# Designing an antibody Fv against a DUF1858 domain-containing protein

The target is a DUF1858 domain-containing protein: MKVTEKTTLKKILNKKNVEEILAKNGVPCLSCPMAQFEIDKLEIGEVCKMYDLDLEKILKELNLPDGRRVKNNG

The starting Fv, numbered sequentially along each chain: VH: DVQLQESGPSLVKPSQTLSLTCSVTGDSITSGRWSWIRKFPGNRLEYMGYVFSDGSTFYNPSLKSRISITRDTSKNQYYLDLNSVTTEDTATYYCANGALIYWGQGTLVTVSA VL: DIVLTQSPATLSVTPGNSVSLSCRASQSVYSVLHWYQQKSHESPRLLIKAANQLHSGIPSRFSGSGSGTDFTLSINSVETEDFGMYFCQQYYTAPYTFGGGTKLEIK

Structure prediction before any mutation:
């Protein structure tokens, strides 16, 4: 899945290990109970605007290949 | 630019409800989170809670039974009600956007008999 | 609740010298931490977001470092306008919490 500025936080959280990427870039905890009713509605672009975060950097990191170049990852 | 301005009484008697208004210009309160924070004498800051764009709220558990945050989107204003106040609620009250980047100027509310 | 412990409580410095202010979290907040300056009778002013990102319009003499539980705000060559209170604030999980503050004063 390619993550864009319009991708909801819920869809992003379906990717493995993304919470650490998000937290390292200053995005608040999204798996905490108080965030649950918001993650369906908030897009990553809106969060970055809200917190004045570097959207382009975050999107680049969220879209990095999982090491699946021509060779197997493993 | 986003600007926030608190308004309301500066003196409230114990057991009454403290009621404040935050007027927002430069952004719509139908988007994002909109927060209340207070600073006690002695420089301790406490996050009180927020209202989210769909009208849902988060309240600090320390205040849960006493706090209400509401809004009027037609006026682009949101409100703090804190019930049953005591002198320990004397503080400077701030409104701020959800990321706490833009803050109002703050309003001192004294709770005194 | 995540407790943020700031040290020292008061830091006296001669203008022109550099200082570092500490903020320690009771559990990891990763990099989801803000630093604020607050002068008397003013609202808090955001200096550093996400532990190390300088907020727009803030002088480059301010910088932030650290992640997880240990964070530092550094002020290189302190100016007279820098005196006041400094707070760290975690926004990783609600309720968001603030440190007790460090007062930066003229020596």
């Amino acid at each position: 899945m390619k993550v864009t500025e319009k991708t909801t936080l819920k869809k992003i959280l379906n990717k493995k290990n993304v919470e650490e990427i998000l937290a390292k870039n200053g995005v608040p905890c999204l798996s905490c109970p108080m965030a649950q009713f918001e993650i369906d509605k908030l897009e990553i672009g809106e969060v970055c605007k809200m917190y004045d975060l570097d959207l382009e950097k975050i999107l680049k990191e969220l879209n990095l290949p999982d090491g699946r170049r021509v060779k197997n990852n493993g | 630019d986003v600007q926030l301005q608190e308004s309301g009484p500066s003196l409230v008697k114990p057991s009454q409800t403290l009621s404040l208004t935050c007027s927002v210009t430069g952004d719509s309160i139908t988007s994002g989170r909109w927060s209340w924070i207070r600073k006690f004498p002695g420089n301790r800051l406490e996050y009180m809670g927020y209202v989210f764009s769909d009208g849902s709220t988060f309240y600090n558990p320390s205040l849960k039974s006493r706090i209400s945050i509401t809004r009027d989107t037609s006026k682009n204003q949101y409100y703090l009600d804190l019930n049953s106040v005591t002198t320990e609620d004397t503080a400077t009250y701030y409104c701020a956007n959800g990321a706490l980047i833009y803050w109002g100027q703050g309003t001192l509310v004294t709770v005194s008999a | 609740d995540i407790v943020l412990t700031q040290s020292p409580a008061t830091l006296s410095v001669t203008p022109g010298n550099s200082v570092s202010l500490s903020c320690r979290a009771s559990q990891s907040v990763y990099s989801v931490l803000h630093w604020y300056q607050q002068k008397s009778h003013e609202s808090p002013r955001l200096l550093i977001k996400a532990a190390n990102q300088l907020h727009s319009g803030i002088p480059s003499r301010f910088s932030g470092s650290g992640s997880g539980t240990d964070f530092t705000l550094s002020i290189n060559s302190v100016e007279t306008e820098d005196f006041g209170m400094y707070f760290c604030q975690q926004y990783y999980t609600a309720p968001y919490t603030f440190g007790g503050g460090t007062k930066l004063e003229i020596k």

Every structure and binding outcome here comes from computation rather than measurement.

## Round 1

Problem: In the starting design, our first incumbent, VH F58 rests against target M34 and VL Y30 against target A23. Give me a call on VH F58L + VL Y30L: keep, cut, or indifferent?

Solution: Cut; predicted binding worsens, and the incumbent stays. The variant has no reliable pose. Leucine is hydrophobic but smaller than either ring, so it may cover one or both patches less well.

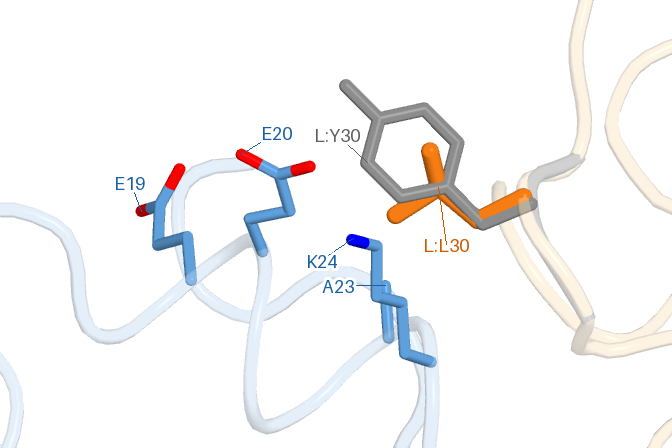
VL Y30L, overlaid on the earlier pose near target E20 and A23, with the old side chain gray, the new one orange and target residues blue. In every panel, a dashed line is a polar contact in that particular model; the text goes by what most predictions agree on, which may be fewer bonds.

## Round 2

Problem: VH F52 lies against target E38 and L42, and VL V32 against target A23, G26 and V27. Does VH F52V + VL V32F strengthen predicted binding?

Solution: No, it gets much weaker, and the model cannot place the binder confidently. Phenylalanine may crowd the snug site around VL 32, or valine may leave a gap at VH 52.

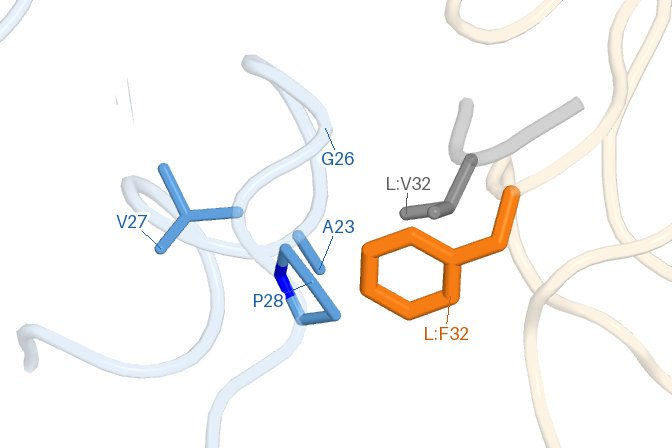
VL V32F beside target A23, G26, V27 and P28.

## Round 3

Problem: VH R33 forms a salt bridge with target E38 and a hydrogen bond to Y51. VL Y91 hydrogen-bonds to the target's G26 backbone and touches P28 and Y51. Is VH R33G + VL Y91S expected to keep, gain or lose binding?

Solution: It is likely to lose a great deal, and no dependable pose emerges. Both mutations strip large side chains from around target Y51, probably leaving it poorly covered.

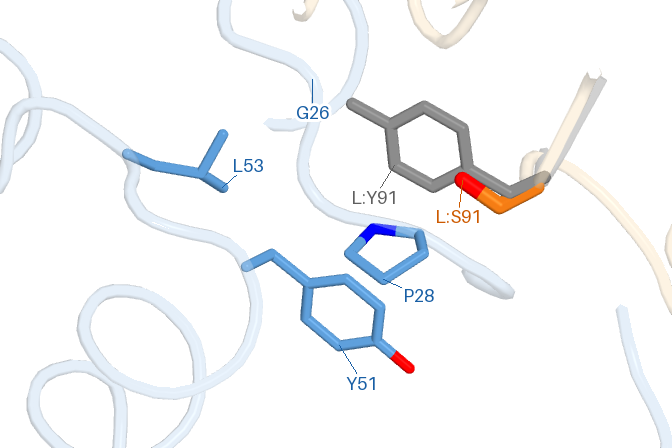
VL Y91S with target G26, P28 and Y51.

## Round 4

Problem: VH I101 contacts target Y51 and D52. VL Y92 touches target P28 and C29 and shares a backbone hydrogen bond with C29. Might VH I101V + VL Y92L be expected to bind more poorly?

Solution: No; binding should be similar, and the incumbent stays. VL L92 retains the bond and packing at C29, while VH V101 only grazes target M50 and Y51. Gains elsewhere may compensate: VH D27 forms a salt bridge with target K49, VL V32 reaches target P28, and VL K49 bonds to the target's D52 backbone.

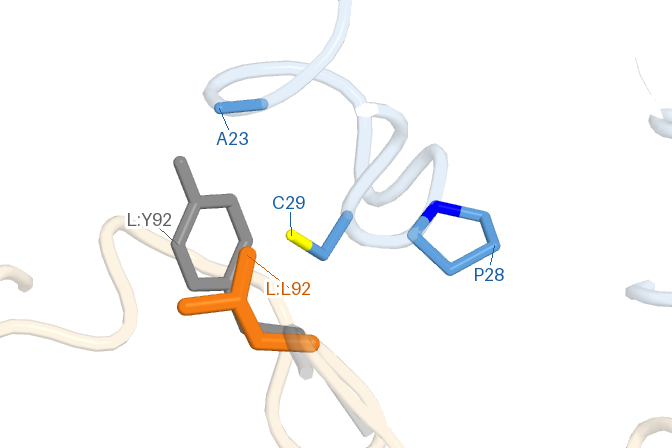
VL Y92L next to target P28 and C29.

## Round 5

Problem: VH R33 pairs with target E38 and Y51, VL S31 touches target K24, and VL H55 brushes target D52. Does VH R33F + VL S31A + VL H55F render the binder less effective in the model?

Solution: No, more effective; this becomes the incumbent. VH F33 gives up the polar bonds and settles on target M50 and Y51. VL A31 keeps K24 and adds a backbone hydrogen bond with target A23. VL F55 still only brushes D52, whose backbone now bonds to VL K49. A ring plausibly suits the hydrophobic methionine and tyrosine surface, though no mutation can be credited alone.

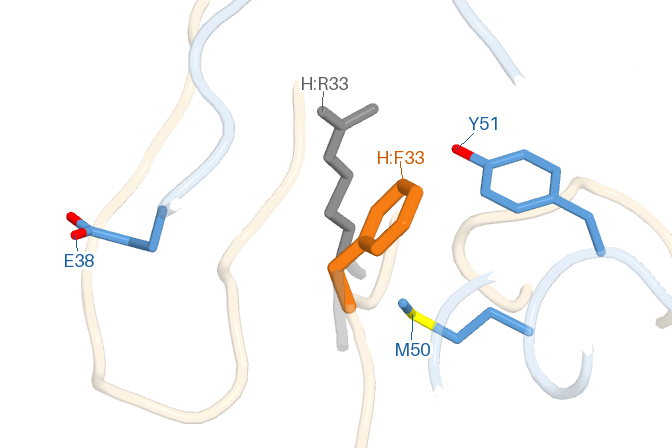
VH R33F among target E38, M50 and Y51.

## Round 6

Problem: VH S53 has no lasting target contact, and VL A94 just grazes target M34. What is your call on VH S53Y + VL A94M: keep, cut, or indifferent?

Solution: Keep; predicted binding improves, giving a new incumbent. VH Y53 reaches target M50, while VL M94 finds no stable partner. VL V32 gains target P28, and VH F52 loses target L42. Extra aromatic cover for M50 is a plausible explanation, although the mutations are not tested separately.

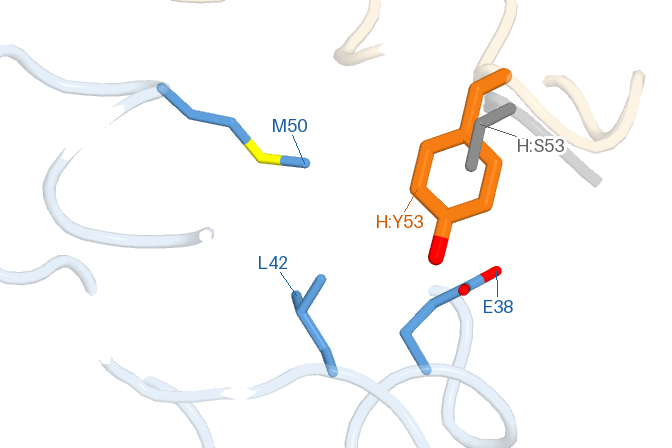
VH S53Y near target E38, L42 and M50.

## Round 7

Problem: VH Y53 now sits on target M50, and VL Y92 holds target P28 and C29. Does VH Y53F + VL Y92V strengthen modelled binding?

Solution: No, it gets far weaker. The pose shifts: VH F53 merely skims target L42, VL V92 touches C29 without the backbone bond, and VL V32 loses target A23. New contacts from VH Y50, F52 and D54 to target E38, L42 and K41, respectively, do not rescue it. Removing a hydroxyl or introducing a β-branched valine may unsettle the fit.

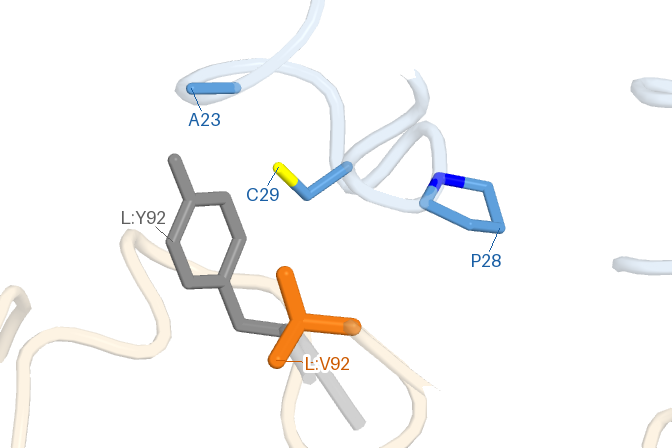
VL Y92V alongside target A23, P28 and C29.

## Round 8

Problem: The same tyrosines, VH Y53 on target M50 and VL Y92 on target P28 and C29, change again. Should VH Y53L + VL Y92M keep, gain or lose predicted binding?

Solution: It is likely to lose heavily. VH L53 and F33 both let go of M50. VL M92 lacks the C29 bond and only brushes target P28, S31 and C32, though VL M94 picks up target P33. Since leucine at VL 92 keeps that bond in round 4 with binding unchanged, the bond may matter more than the ring.

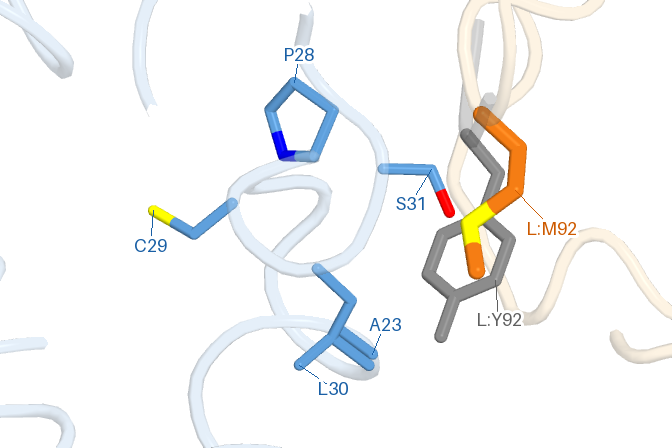
VL Y92M near target P28, C29 and S31.

## Round 9

Problem: VH F33 covers target M50 and Y51, VH N97 grazes M50, and VH I101 touches Y51 and D52. Might VH F33W + N97I + I101V be expected to bind more poorly?

Solution: Yes, much poorer binding is expected. VH W33 keeps the same partners, I97 has no steady contact, and V101 retains only D52. These small differences do not explain so large a drop.

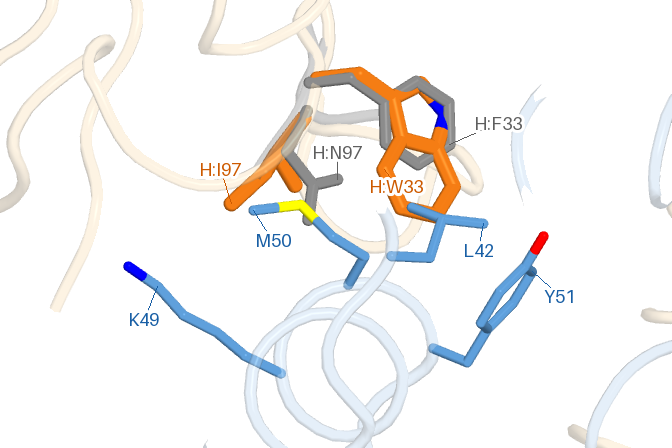
VH F33W + N97I near target M50 and Y51, with the old binder overlaid on the new pose.

## Round 10

Problem: VH A99 touches target Y51, and VL V32 nestles among target A23, G26, V27 and P28. Does VH A99L + VL V32Q make the binder less effective in the model?

Solution: Yes, far less effective, with no trustworthy pose. Both side chains grow where space may be tight, and glutamine brings a polar amide to a largely nonpolar patch.

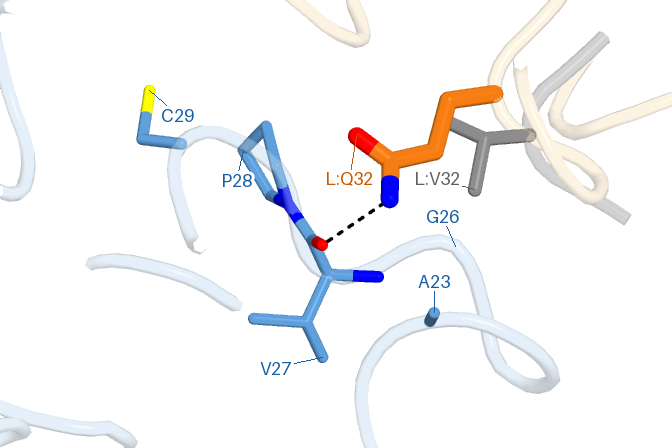
VL V32Q amid target A23, G26, V27 and P28.

## Round 11

Problem: VH Y53 contacts target M50, VH S56 has no regular partner, and VL Y30 lies on target E20 and A23. Give me a call on VH Y53P + VH S56G + VL Y30R: keep, cut, or indifferent?

Solution: Cut; predicted binding worsens sharply. Neither VH P53 nor G56 engages the target, and VL R30 keeps A23 without forming a salt bridge to E20. Lost aromatic packing may be responsible, and proline and glycine could also reshape CDR-H2.

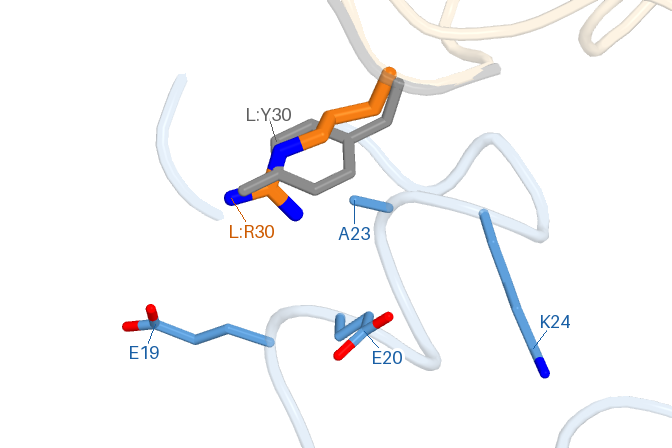
VL Y30R near target E19, E20 and A23.

## Round 12

Problem: VH L100 makes no sustained target contact, while VH I101 touches target Y51 and D52. Does VH L100G + I101L strengthen predicted binding?

Solution: Yes, it does, and this variant takes over as incumbent. VH G100 stays clear of the target, L101 touches only D52, and A99 loses Y51. The contacts do not account for the gain; glycine might let CDR-H3 adopt a less strained shape.

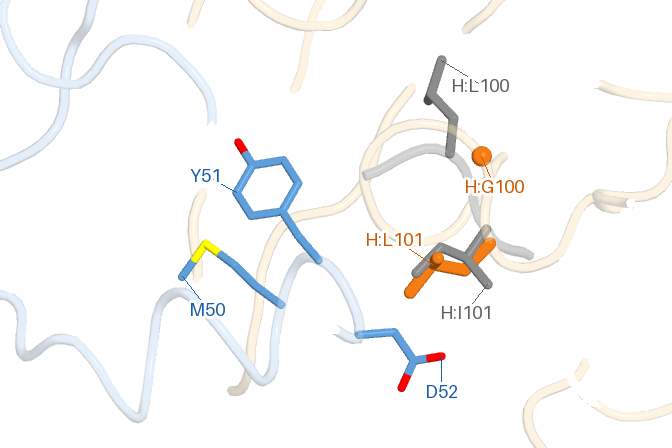
VH L100G + I101L beside target M50, Y51 and D52.

## Round 13

Problem: VH T57 skims target Q36. VL K49, a framework residue, packs against target D52, forms a salt bridge with it and hydrogen-bonds to its backbone. Is VH T57Y + VL K49Y expected to keep, gain or lose binding?

Solution: It is likely to lose much of it, and the pose becomes uncertain. Tyrosine cannot supply the positive charge that complements D52, and added bulk at VH 57 may also interfere.

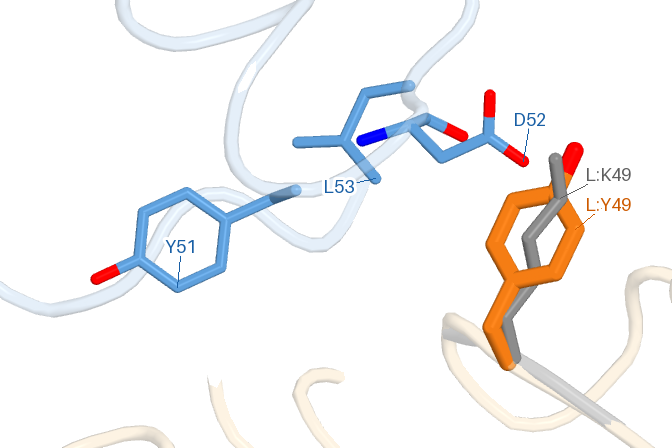
VL K49Y overlaid on the earlier pose near target Y51, D52 and L53.

## Round 14

Problem: VH G98 grazes target M50, and VL P95 grazes target M34. VL A31 touches target K24 and bonds backbone to backbone with A23. Might VH G98W + VL A31Y + VL P95A be expected to bind more poorly?

Solution: Yes, far poorer binding is expected, with no convincing pose. Large rings probably overfill sites where tiny residues approach target helices, and removing proline may loosen CDR-L3.

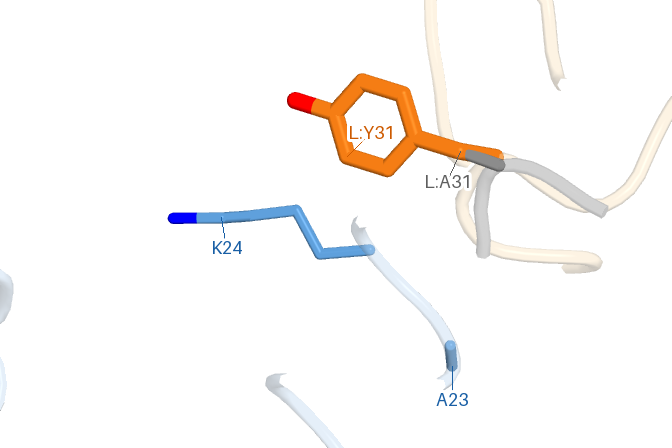
VL A31Y next to target A23 and K24.

## Round 15

Problem: VL Y30 rests on target E20 and A23. VL Y91 contacts target G26, P28 and Y51, with a hydrogen bond to the G26 backbone. Does VL Y30W + Y91T render the binder less effective in the model?

Solution: Yes, much less effective, and no pose is well supported. Threonine has a hydroxyl but, like serine in round 3, probably lacks tyrosine's reach. The tryptophan's share is unknown.

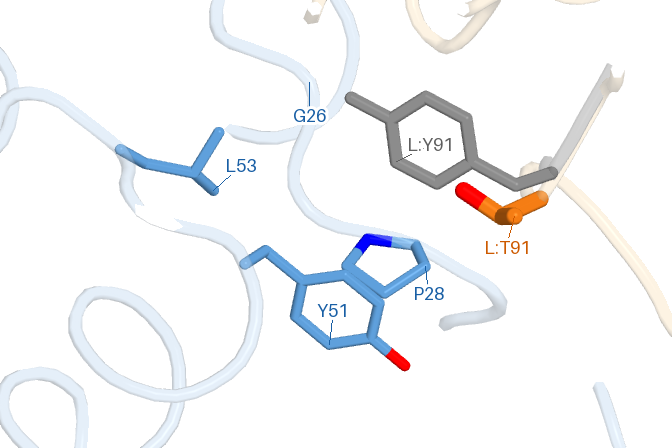
VL Y91T facing target G26, P28 and Y51.

## Round 16

Problem: VL V32 touches target A23 and V27, and shares target G26 and P28 with VL Y91. What is your call on VL V32T + Y91T: keep, cut, or indifferent?

Solution: Cut; predicted binding falls steeply, without a credible pose. Threonine matches valine's shape but adds polarity against a nonpolar patch. Y91T also appears in round 15, making it a suspect, though it is never isolated.

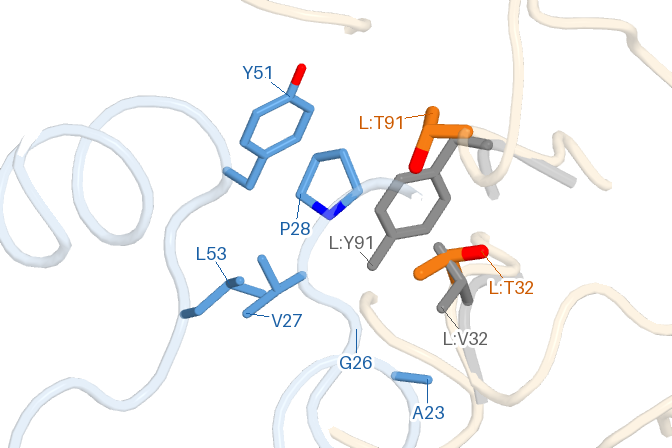
VL V32T + Y91T around target A23, G26, V27, P28 and Y51.

## Round 17

Problem: VH L101 leans on target D52, which VL K49 holds through packing, a salt bridge and a hydrogen bond. Does VH L101F + VL K49R strengthen modelled binding?

Solution: No, it gets much weaker. VL R49 preserves those interactions, and VH F101 adds target M50 and Y51. However, VH F52 loses target F37, VL Y91 stops packing on target G26, and VL T93 loses target C32. Extra bulk near D52 may pry other parts of the interface apart.

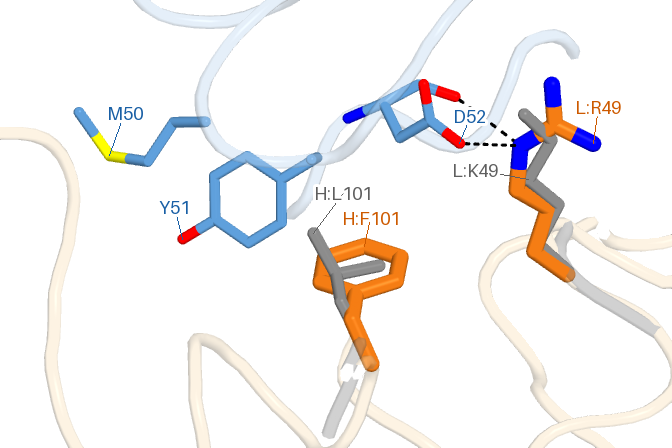
VH L101F + VL K49R beside target M50, Y51 and D52.

## Round 18

Problem: VL K49 pairs with target D52, and VL Y91 spans target G26, P28 and Y51. Should VL K49R + Y91L keep, gain or lose predicted binding?

Solution: It is likely to lose a great deal, and the model settles on no reliable pose. Leucine offers neither a ring nor a side-chain hydrogen bond to G26. Arginine preserves the charge but, as round 17 hints, may fit less well than lysine.

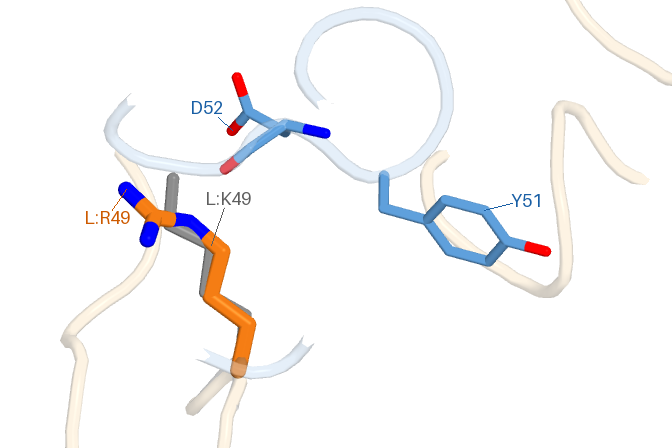
VL K49R overlaid on the earlier pose near target Y51 and D52.

## The final design

The best design is the incumbent from round 12, carrying VH R33F + S53Y + L100G + I101L and VL S31A + H55F + A94M. It is predicted to bind far better than the start, with a confidently modelled interface.

Its sequence: VH: DVQLQESGPSLVKPSQTLSLTCSVTGDSITSGFWSWIRKFPGNRLEYMGYVFYDGSTFYNPSLKSRISITRDTSKNQYYLDLNSVTTEDTATYYCANGAGLYWGQGTLVTVSA VL: DIVLTQSPATLSVTPGNSVSLSCRASQSVYAVLHWYQQKSHESPRLLIKAANQLFSGIPSRFSGSGSGTDFTLSINSVETEDFGMYFCQQYYTMPYTFGGGTKLEIK

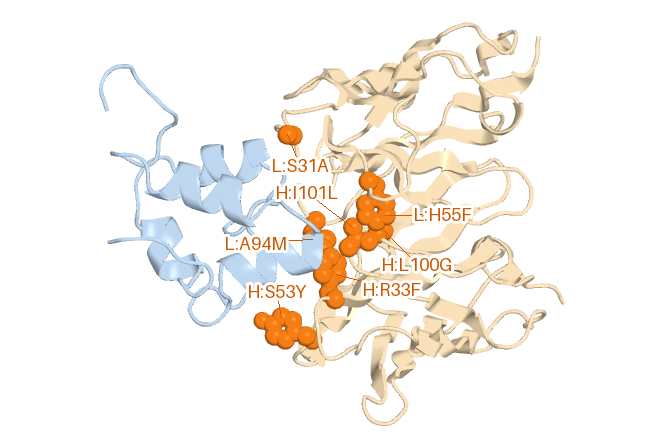
The final complex, with the target pale blue, the binder pale orange and side chains that differ from the start as orange spheres.

## What this target wants

The predictions favor aromatic cover for target M50 and Y51. VH F33, F52 and Y53 gather around M50, with F52 also reaching target F37 and Y53 reaching L42. Target Y51 meets VH F33 and VL Y91 and hydrogen-bonds to VL Y96. The original salt bridge to target E38 appears dispensable.

Along target E20 to C29, the favored arrangement is tyrosine at VL 30 and 91, small nonpolar residues at VL 31 and 32, and a residue at VL 92 that preserves the backbone bond to C29. Target D52 is best served by lysine at VL 49, with a medium aliphatic side chain at VH 101 and glycine just before it. Target M34 takes hydrophobic packing from VH F58, VH P61 and VL M94.

The predictions argue against shrinking VL Y91, replacing VH Y53, making VL 32 polar, or adding bulk at VL 31 and 32, at VH 98 and 99, or around target D52. Because mutations always arrive in groups, these preferences are inferences, best supported where several rounds agree.